# A nanobody against a bacterial cystatin domain protein

The starting design was a nanobody (VHH) that lay with its CDR3 along the C-terminal strand of its target, a bacterial cystatin domain-containing protein.

Target sequence: MSTKEATKPHVVGGWSAYHKLTPEDQKVFNEAMKGFVGVKYTPQSVSTQVVAGMNYRFKCIASMPPSEVEWEAIVEIFRPLNGAPYITGIIRL

Starting nanobody: EVQLVESGGGLVQPGRSLTLSCAASGFSVQNAIMTWYRQAPGKQRELVAFIIVTRIHYADSVKGRFTISRDNAKNSIYLQMNSLRPEDTALYYCAARPLETYRGEEAYTYWGQGTQVTVSS

This is the structural model for those sequences.
């Protein structure tokens, strides 16, 4: 009889729990979003995954001033080992 | 409907230059990950360059020789190819992945038909 064994993937490519942004996380977000126009994304928390570099999922409050409407989105960013971080996707919740 | 139309391919001698164009419709190029790929016969498709917002990336094999650019007013991207070599011979594809999707919806990559670049004596 085989059983399915769950592996905790935190260290070997698993995603962290969502946590408060560190100053470095904020720098990554700001750099990746530099020059982005239209919707304003305000990160609330972040989850990370170690790869050859770092994958980020920022939970954001999204808005398009002067409208008062807000919605939630996940902004996905990759920071390569050698290079500037960049957006890889945006998931509207 | 999303469409990507590449142009500018052709037969050129080594050391010469070509400019590829990709005209997009159905979305704004400034709101997408825009990528040039190439595929030589019998080989896997490889990334050449991409542009996301203001971030530009090149494959090592083309750094210093190729330049990607975006013209938002013409809704187009370009690939300036200088100092062409026989190993640059390939079918070049423009690809787009819109940045925003909804939860439960998979992101799609849209592809053009490709434009042939042949570098030969």
């Amino acid at each position: 009889m085989s059983t399915k064994e769950a592996t905790k993937p935190h260290v070997v490519g698993g995603w962290s729990a969502y946590h408060k942004l560190t100053p470095e996380d904020q720098k990554v977000f700001n750099e990746a979003m530099k020059g982005f126009v239209g919707v304003k994304y305000t990160p609330q928390s972040v989850s990370t995954q170690v790869v050859a570099g770092m994958n980020y999922r920022f939970k954001c409050i999204a808005s398009m001033p002067p409208s008062e409407v807000e919605w939630e989105a996940i902004v996905e960013i990759f920071r390569p080992l050698n290079g500037a971080p960049y957006i890889t996707g945006i998931i509207r919740l | 409907e999303v469409q990507l139309v590449e142009s500018g391919g052709g037969l050129v001698q080594p050391g010469r230059s070509l400019t590829l164009s990709c005209a997009a419709s159905g979305f704004s190029v400034q709101n997408a990950i825009m990528t040039w790929y190439r595929q030589a016969p019998g080989k896997q498709r490889e990334l050449v360059a991409f542009i996301i917002v203001t971030r530009i990336h090149y494959a090592d094999s083309v750094k210093g020789r190729f330049t990607i650019s975006r013209d938002n007013a013409k809704n187009s991207i370009y690939l300036q190819m200088n100092s062409l070599r026989p190993e640059d011979t390939a079918l070049y594809y423009c690809a787009a992945r819109p940045l925003e999707t909804y939860r439960g919806e998979e992101a799609y990559t849209y592809w053009g038909q490709g434009t042939q670049v042949t570098v030969s004596s």

All structures and binding changes here were computed, not measured. Numbering runs sequentially along each chain and follows no antibody scheme.

In CDR3, Leu99, Thr101 and Arg103 paired backbone to backbone with target Ile90 and Arg92. In CDR2, Phe50, Ile52 and Arg55 gathered around target Tyr86, while Val53 rested on the target loop at Gly35 and Phe36. Each mutant was made from, and compared with, the best design so far, called the reference.

## CDR3 and the target's terminal segments

A107Y was predicted to be strongly beneficial. The alanine had made no steady contact. The tyrosine paired its backbone with target Thr7, packed against Thr7, Pro9 and Gly89, and hydrogen-bonded to Glu76 and the Ile90 backbone. A large ring with a polar tip probably suited this site because it could bridge target segments far apart in sequence. Binder Glu106 also settled against target Ala6 and Lys8, although binder Tyr102 lost its hydrogen bond to target Arg92. This mutant became the reference.

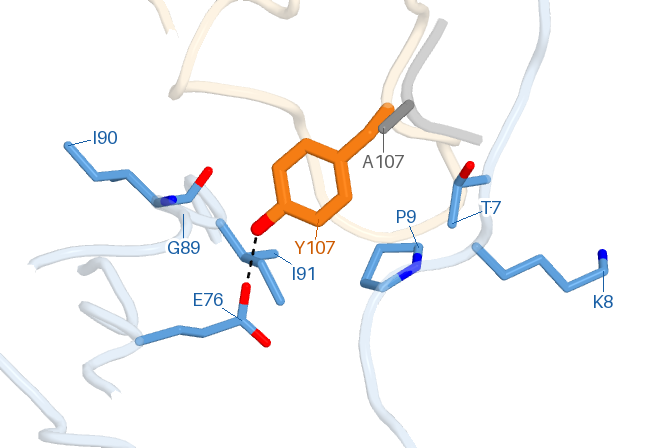
A107Y, with the old side chain (gray) laid onto the pose of the new (orange), among target residues (blue) including Thr7, Pro9, Glu76 and Ile90. In every panel, a dashed line is a polar contact in that particular model; the description keeps to bonds found in a majority of the models.

The triple mutant T54D, Y102D, E106N was predicted to bind worse. Binder position 54 stayed peripheral, but Asp102 gave up the tyrosine's packing on target Arg92, and Asn106 lost the glutamate's salt bridge to target Lys8. Either loss could have contributed.

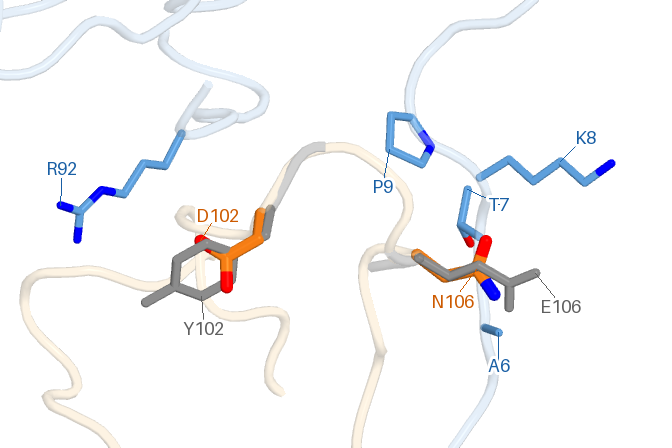
E106N and Y102D with target Ala6, Thr7, Lys8, Pro9 and Arg92.

Y107Q was expected to give a weaker binder. Glutamine kept the backbone pairing with target Thr7 but reproduced neither the ring's packing nor the bonds to target Glu76 and Ile90. Polarity alone apparently could not stand in for the tyrosine's reach and flat surface.

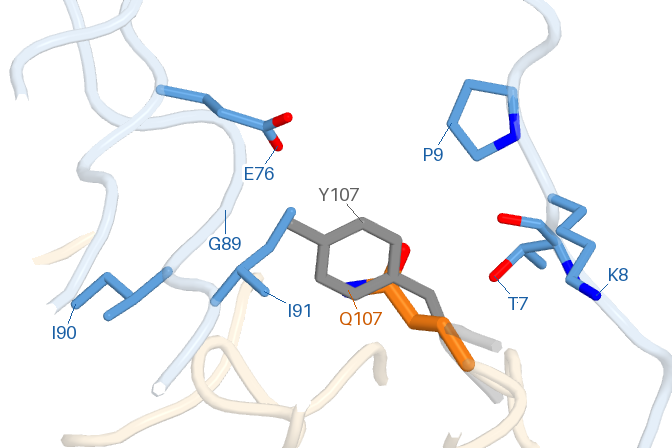
Y107Q with target Thr7, Pro9, Glu76, Gly89 and Ile90.

L99I was predicted to be deleterious. The backbone bond to target Ile90 survived, but packing shifted from target Ile87 to Gly89 and Ile90. Leucine branches farther from the backbone than isoleucine does, which may have fitted it better to Ile87.

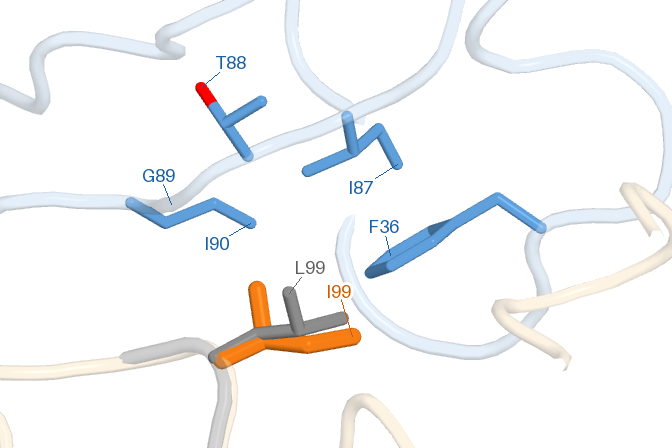
L99I with target Phe36 and Ile87 through Ile90.

Together, F50G, R103K and Y107V were predicted to be severely damaging. The mutant could not be placed reliably on the target, so its contacts were unknown. Removing binder Tyr107 was a plausible cause, but its effect could not be separated from replacing Phe50, which had only grazed target Tyr86, or Arg103, which had leaned on target Leu93.

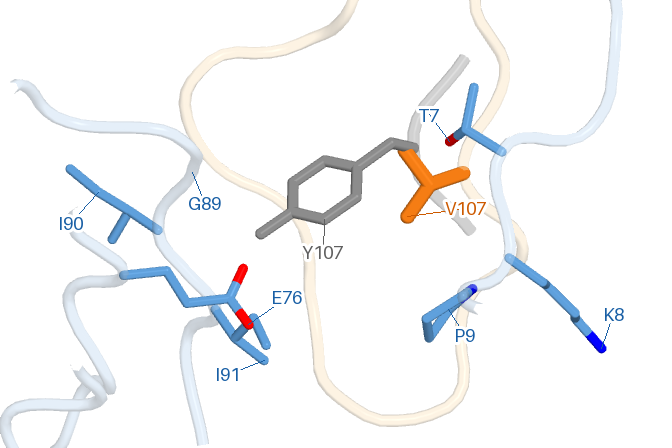
Y107V with target Thr7, Pro9, Glu76, Gly89 and Ile90.

Y107P alone was predicted to bind far worse, and it too yielded no dependable pose. Besides removing the aromatic ring, proline restricts the backbone and lacks an amide hydrogen. It may therefore have disrupted the pairing with target Thr7 that glutamine had preserved.

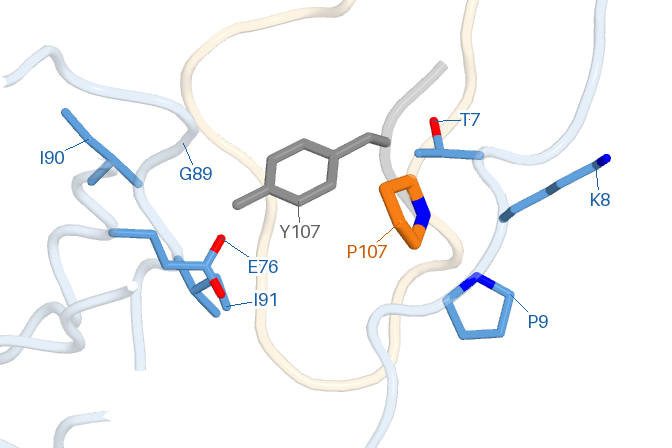
Y107P with target Thr7 through Pro9, Glu76 and Gly89 through Ile91.

## Binder arginines along the target's C-terminal stretch

R97L was predicted to weaken binding. The arginine had hydrogen-bonded to the backbone of target Thr88, whereas leucine, with no side-chain donor, only brushed Thr7 and Thr88. Binder Tyr108 and Thr109 gained contacts with target Glu5 and Thr7, but packing on target Lys8 and Pro9 was lost. The missing Thr88 bond was a likely cost.

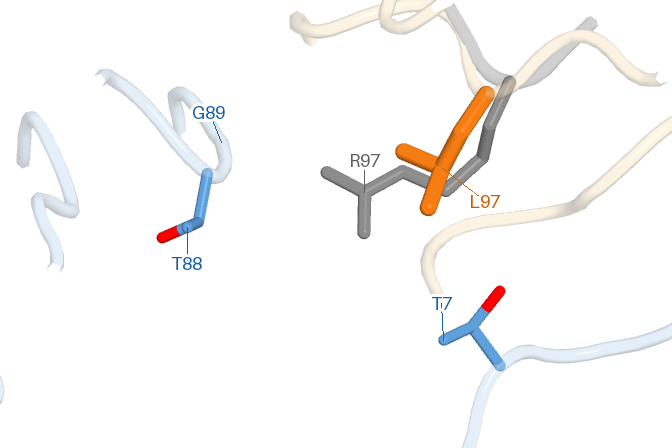
R97L with target Thr7, Thr88 and Gly89.

The combination R55K, R97S, E105Y was expected to be a much weaker binder, and its position on the target was uncertain. It replaced the arginines that had bonded to the target backbone at Ala84 and Thr88, along with a glutamate that had hardly reached target Pro9. The result was consistent with R97L, though no single mutation could be blamed.

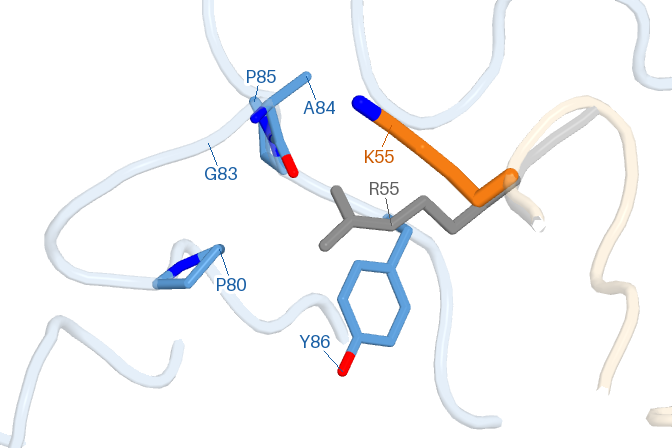
R55K, laid onto the reference pose, with target Pro80 and Gly83 through Tyr86.

R103I was predicted to be neutral and was not carried forward. Isoleucine retained the backbone bond to target Arg92 and the contact with Leu93, and also touched Ile91. This position seemed to rely on its backbone and some nonpolar surface, with little need for charge.

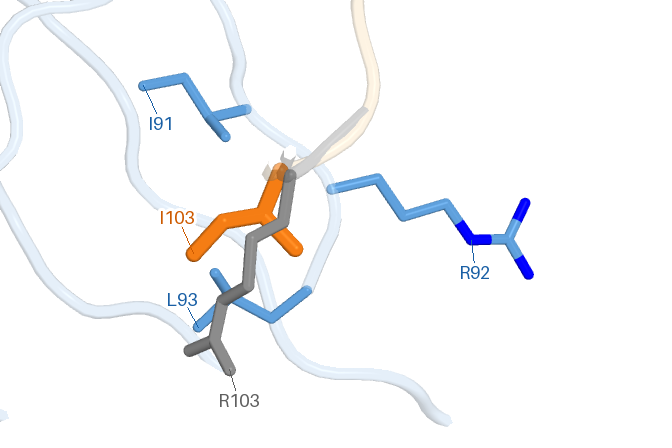
R103I with target Ile91, Arg92 and Leu93.

## CDR1 and the target loop around Val37

N31Y was predicted to be advantageous. The asparagine had scarcely met target Val37, while the tyrosine lay against Phe36 and Val37 and hydrogen-bonded to the Val37 backbone. A loop offering both hydrophobic side chains and an accessible backbone plausibly suited tyrosine's mixed character. Contacts with the target's N-terminal segment shifted just as in R97L, so the local gains were the likelier explanation. The reference now carried A107Y and N31Y.

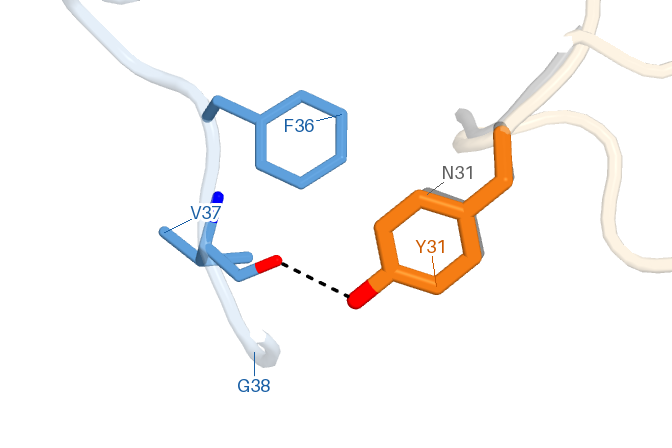
N31Y with target Phe36, Val37 and Gly38.

## The paired strand and its flanks

L99D, E100D and Y107P in combination were predicted to be highly deleterious, and no trustworthy complex emerged. In the reference, binder Leu99 had covered target Ile87 and Thr88, and binder Glu100 had rested on target Ile90. Short, charged aspartates would probably suit these largely nonpolar contacts poorly, but the proline had already been very costly by itself, leaving their share unknown.

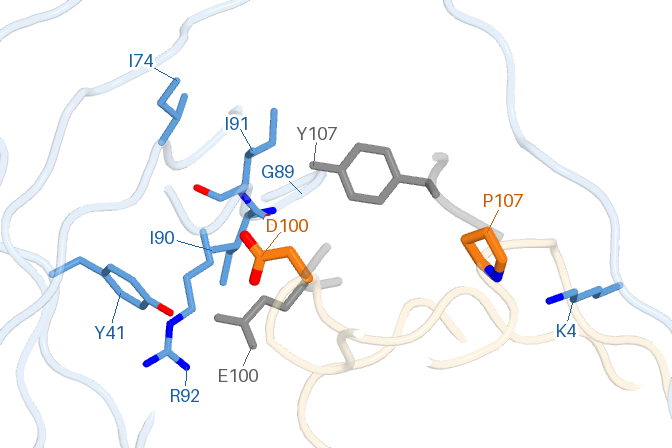
Y107P and E100D, laid onto the reference pose, with target residues including Tyr41 and Gly89 through Arg92.

The mutant bearing I52V, R55H and T101I was expected to be a stronger binder. Its Val52 kept contact with target Tyr86 but not Ile87. Its His55 stayed on target Tyr86 and packed against Ala84 in place of the arginine's hydrogen bond. Binder Ile101, like the threonine, paired with target Ile90 and Arg92 and lay against Ile91, and binder Tyr102 regained its bond to Arg92. A more hydrophobic partner for Ile91 may have helped, but the contacts did not single out a cause. All three mutations entered the reference.

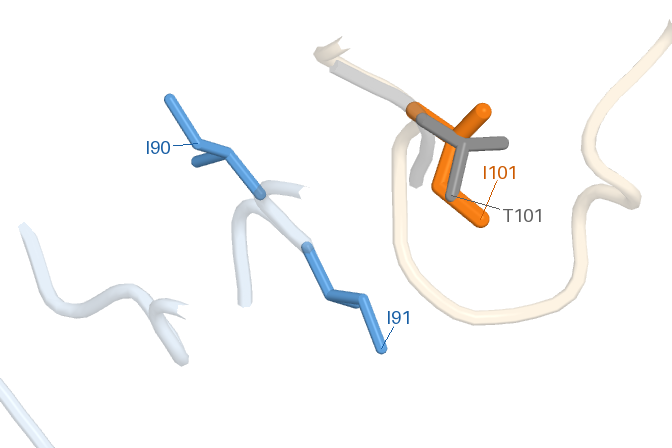
T101I with target Ile90 and Ile91.

Q30Y, E100K and R103Y together were predicted to bind much worse. Binder Tyr30 gained bonds to the target backbone at Gly35 and Val37, and binder Tyr103 kept the arginine's contacts while adding target Ile91. However, Lys100 replaced a salt bridge to target Arg92 with a like charge. Binder Tyr102 also lost its bond to Arg92, and binder Val53 its packing on target Gly35. Repulsion near Arg92 was a reasonable suspect, although E100K was never tested alone.

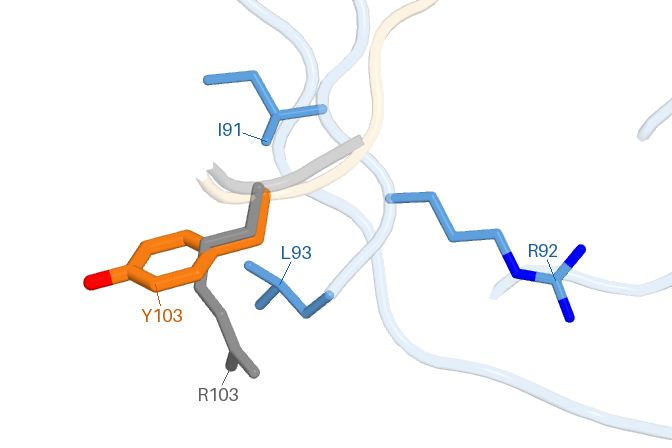
R103Y with target Ile91, Arg92 and Leu93.

Y102K was predicted to be tolerated, with no clear gain, and the reference kept its tyrosine. Lysine surrendered both the hydrogen bond and the packing with target Arg92, remaining at the fringe of the interface. Those contacts therefore appeared to contribute little.

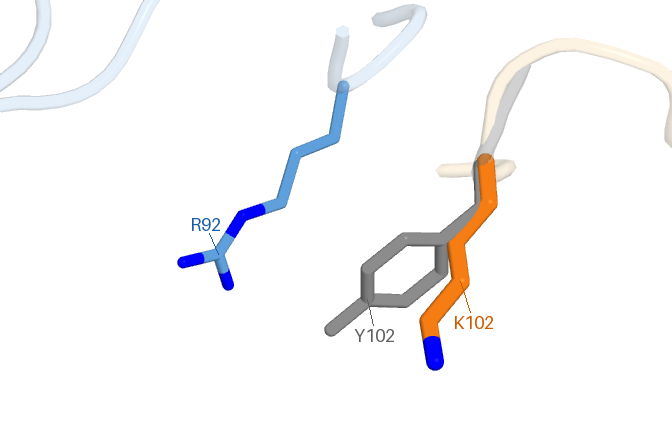
Y102K with target Arg92.

## Aromatic contacts of CDR1 and CDR3

Y107G was predicted to be damaging. Glycine still paired with the target Thr7 backbone but had no side chain to reach Glu76, Gly89 or Ile90. Binder Arg97 and Leu99 also let go of target Thr88, while picking up other contacts. As with glutamine, backbone pairing seemed unable to make up for the missing tyrosine.

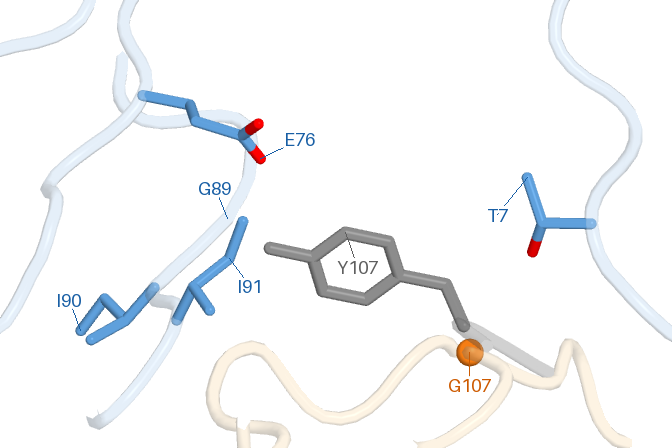
Y107G with target Thr7, Glu76 and Gly89 through Ile91.

The mutant Y31A, I101W, Y108L was expected to be a far weaker binder. Its Ala31 no longer held target Phe36 and Val37, and its Leu108 lost the tyrosine's packing along target Lys4, Glu5 and Ala6. Binder Trp101 kept the strand pairing but, despite its bulk, lost target Ile91, while binder Tyr107 disengaged from target Gly89 and Ile90. The penalty may have reflected these scattered losses acting together.

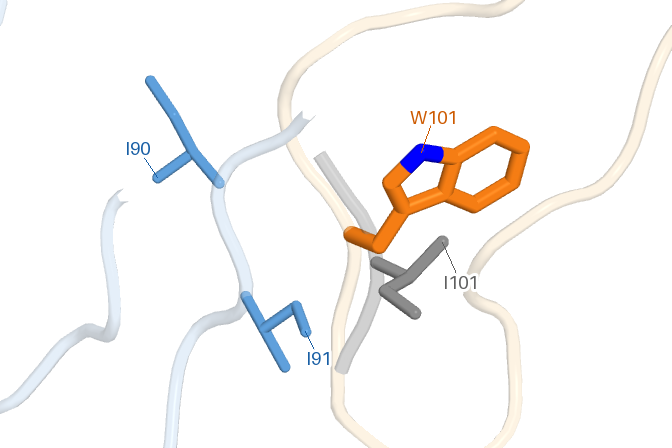
I101W with target Ile90 and Ile91.

## The whole interface

The best-ranked design carried N31Y, I52V, R55H, T101I and A107Y. It had a confidently modelled interface and was predicted to bind far better than the start.

Final nanobody: EVQLVESGGGLVQPGRSLTLSCAASGFSVQYAIMTWYRQAPGKQRELVAFIVVTHIHYADSVKGRFTISRDNAKNSIYLQMNSLRPEDTALYYCAARPLEIYRGEEYYTYWGQGTQVTVSS

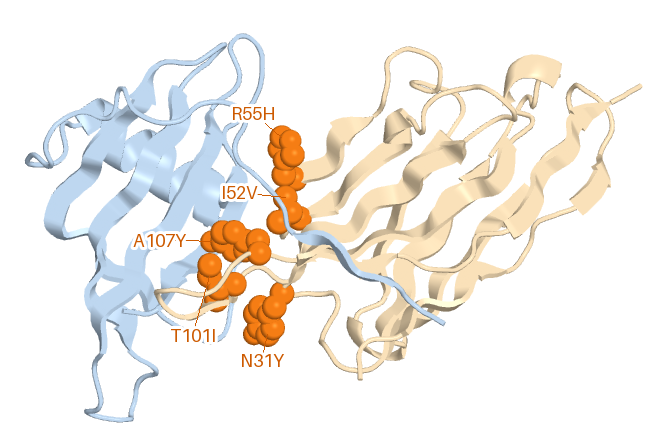
The final complex, with the target pale blue, the binder pale orange and side chains that differ from the start as orange spheres.

The predictions favored a binder whose CDR3 backbone paired with both ends of the target: positions 99, 101 and 103 with target Ile90 and Arg92, and positions 107 and 109 with target Thr7 and Glu5. The clearest side-chain preference was for tyrosine at binder position 107, bridging toward target Glu76 and Gly89. Single mutations also supported binder Tyr31 against target Phe36 and Val37, binder Leu99 against target Ile87, and binder Arg97 as a donor to the target Thr88 backbone.

Binder Val52, His55 and Ile101 were favored only as a set, and the case for an acidic residue at 100, facing target Arg92, was indirect. Binder positions 102 and 103 were more permissive, accepting lysine and isoleucine respectively. The predictions argued against smaller residues at 107, proline especially, and against isoleucine at 99, leucine at 97 and, more tentatively, a positive charge at 100.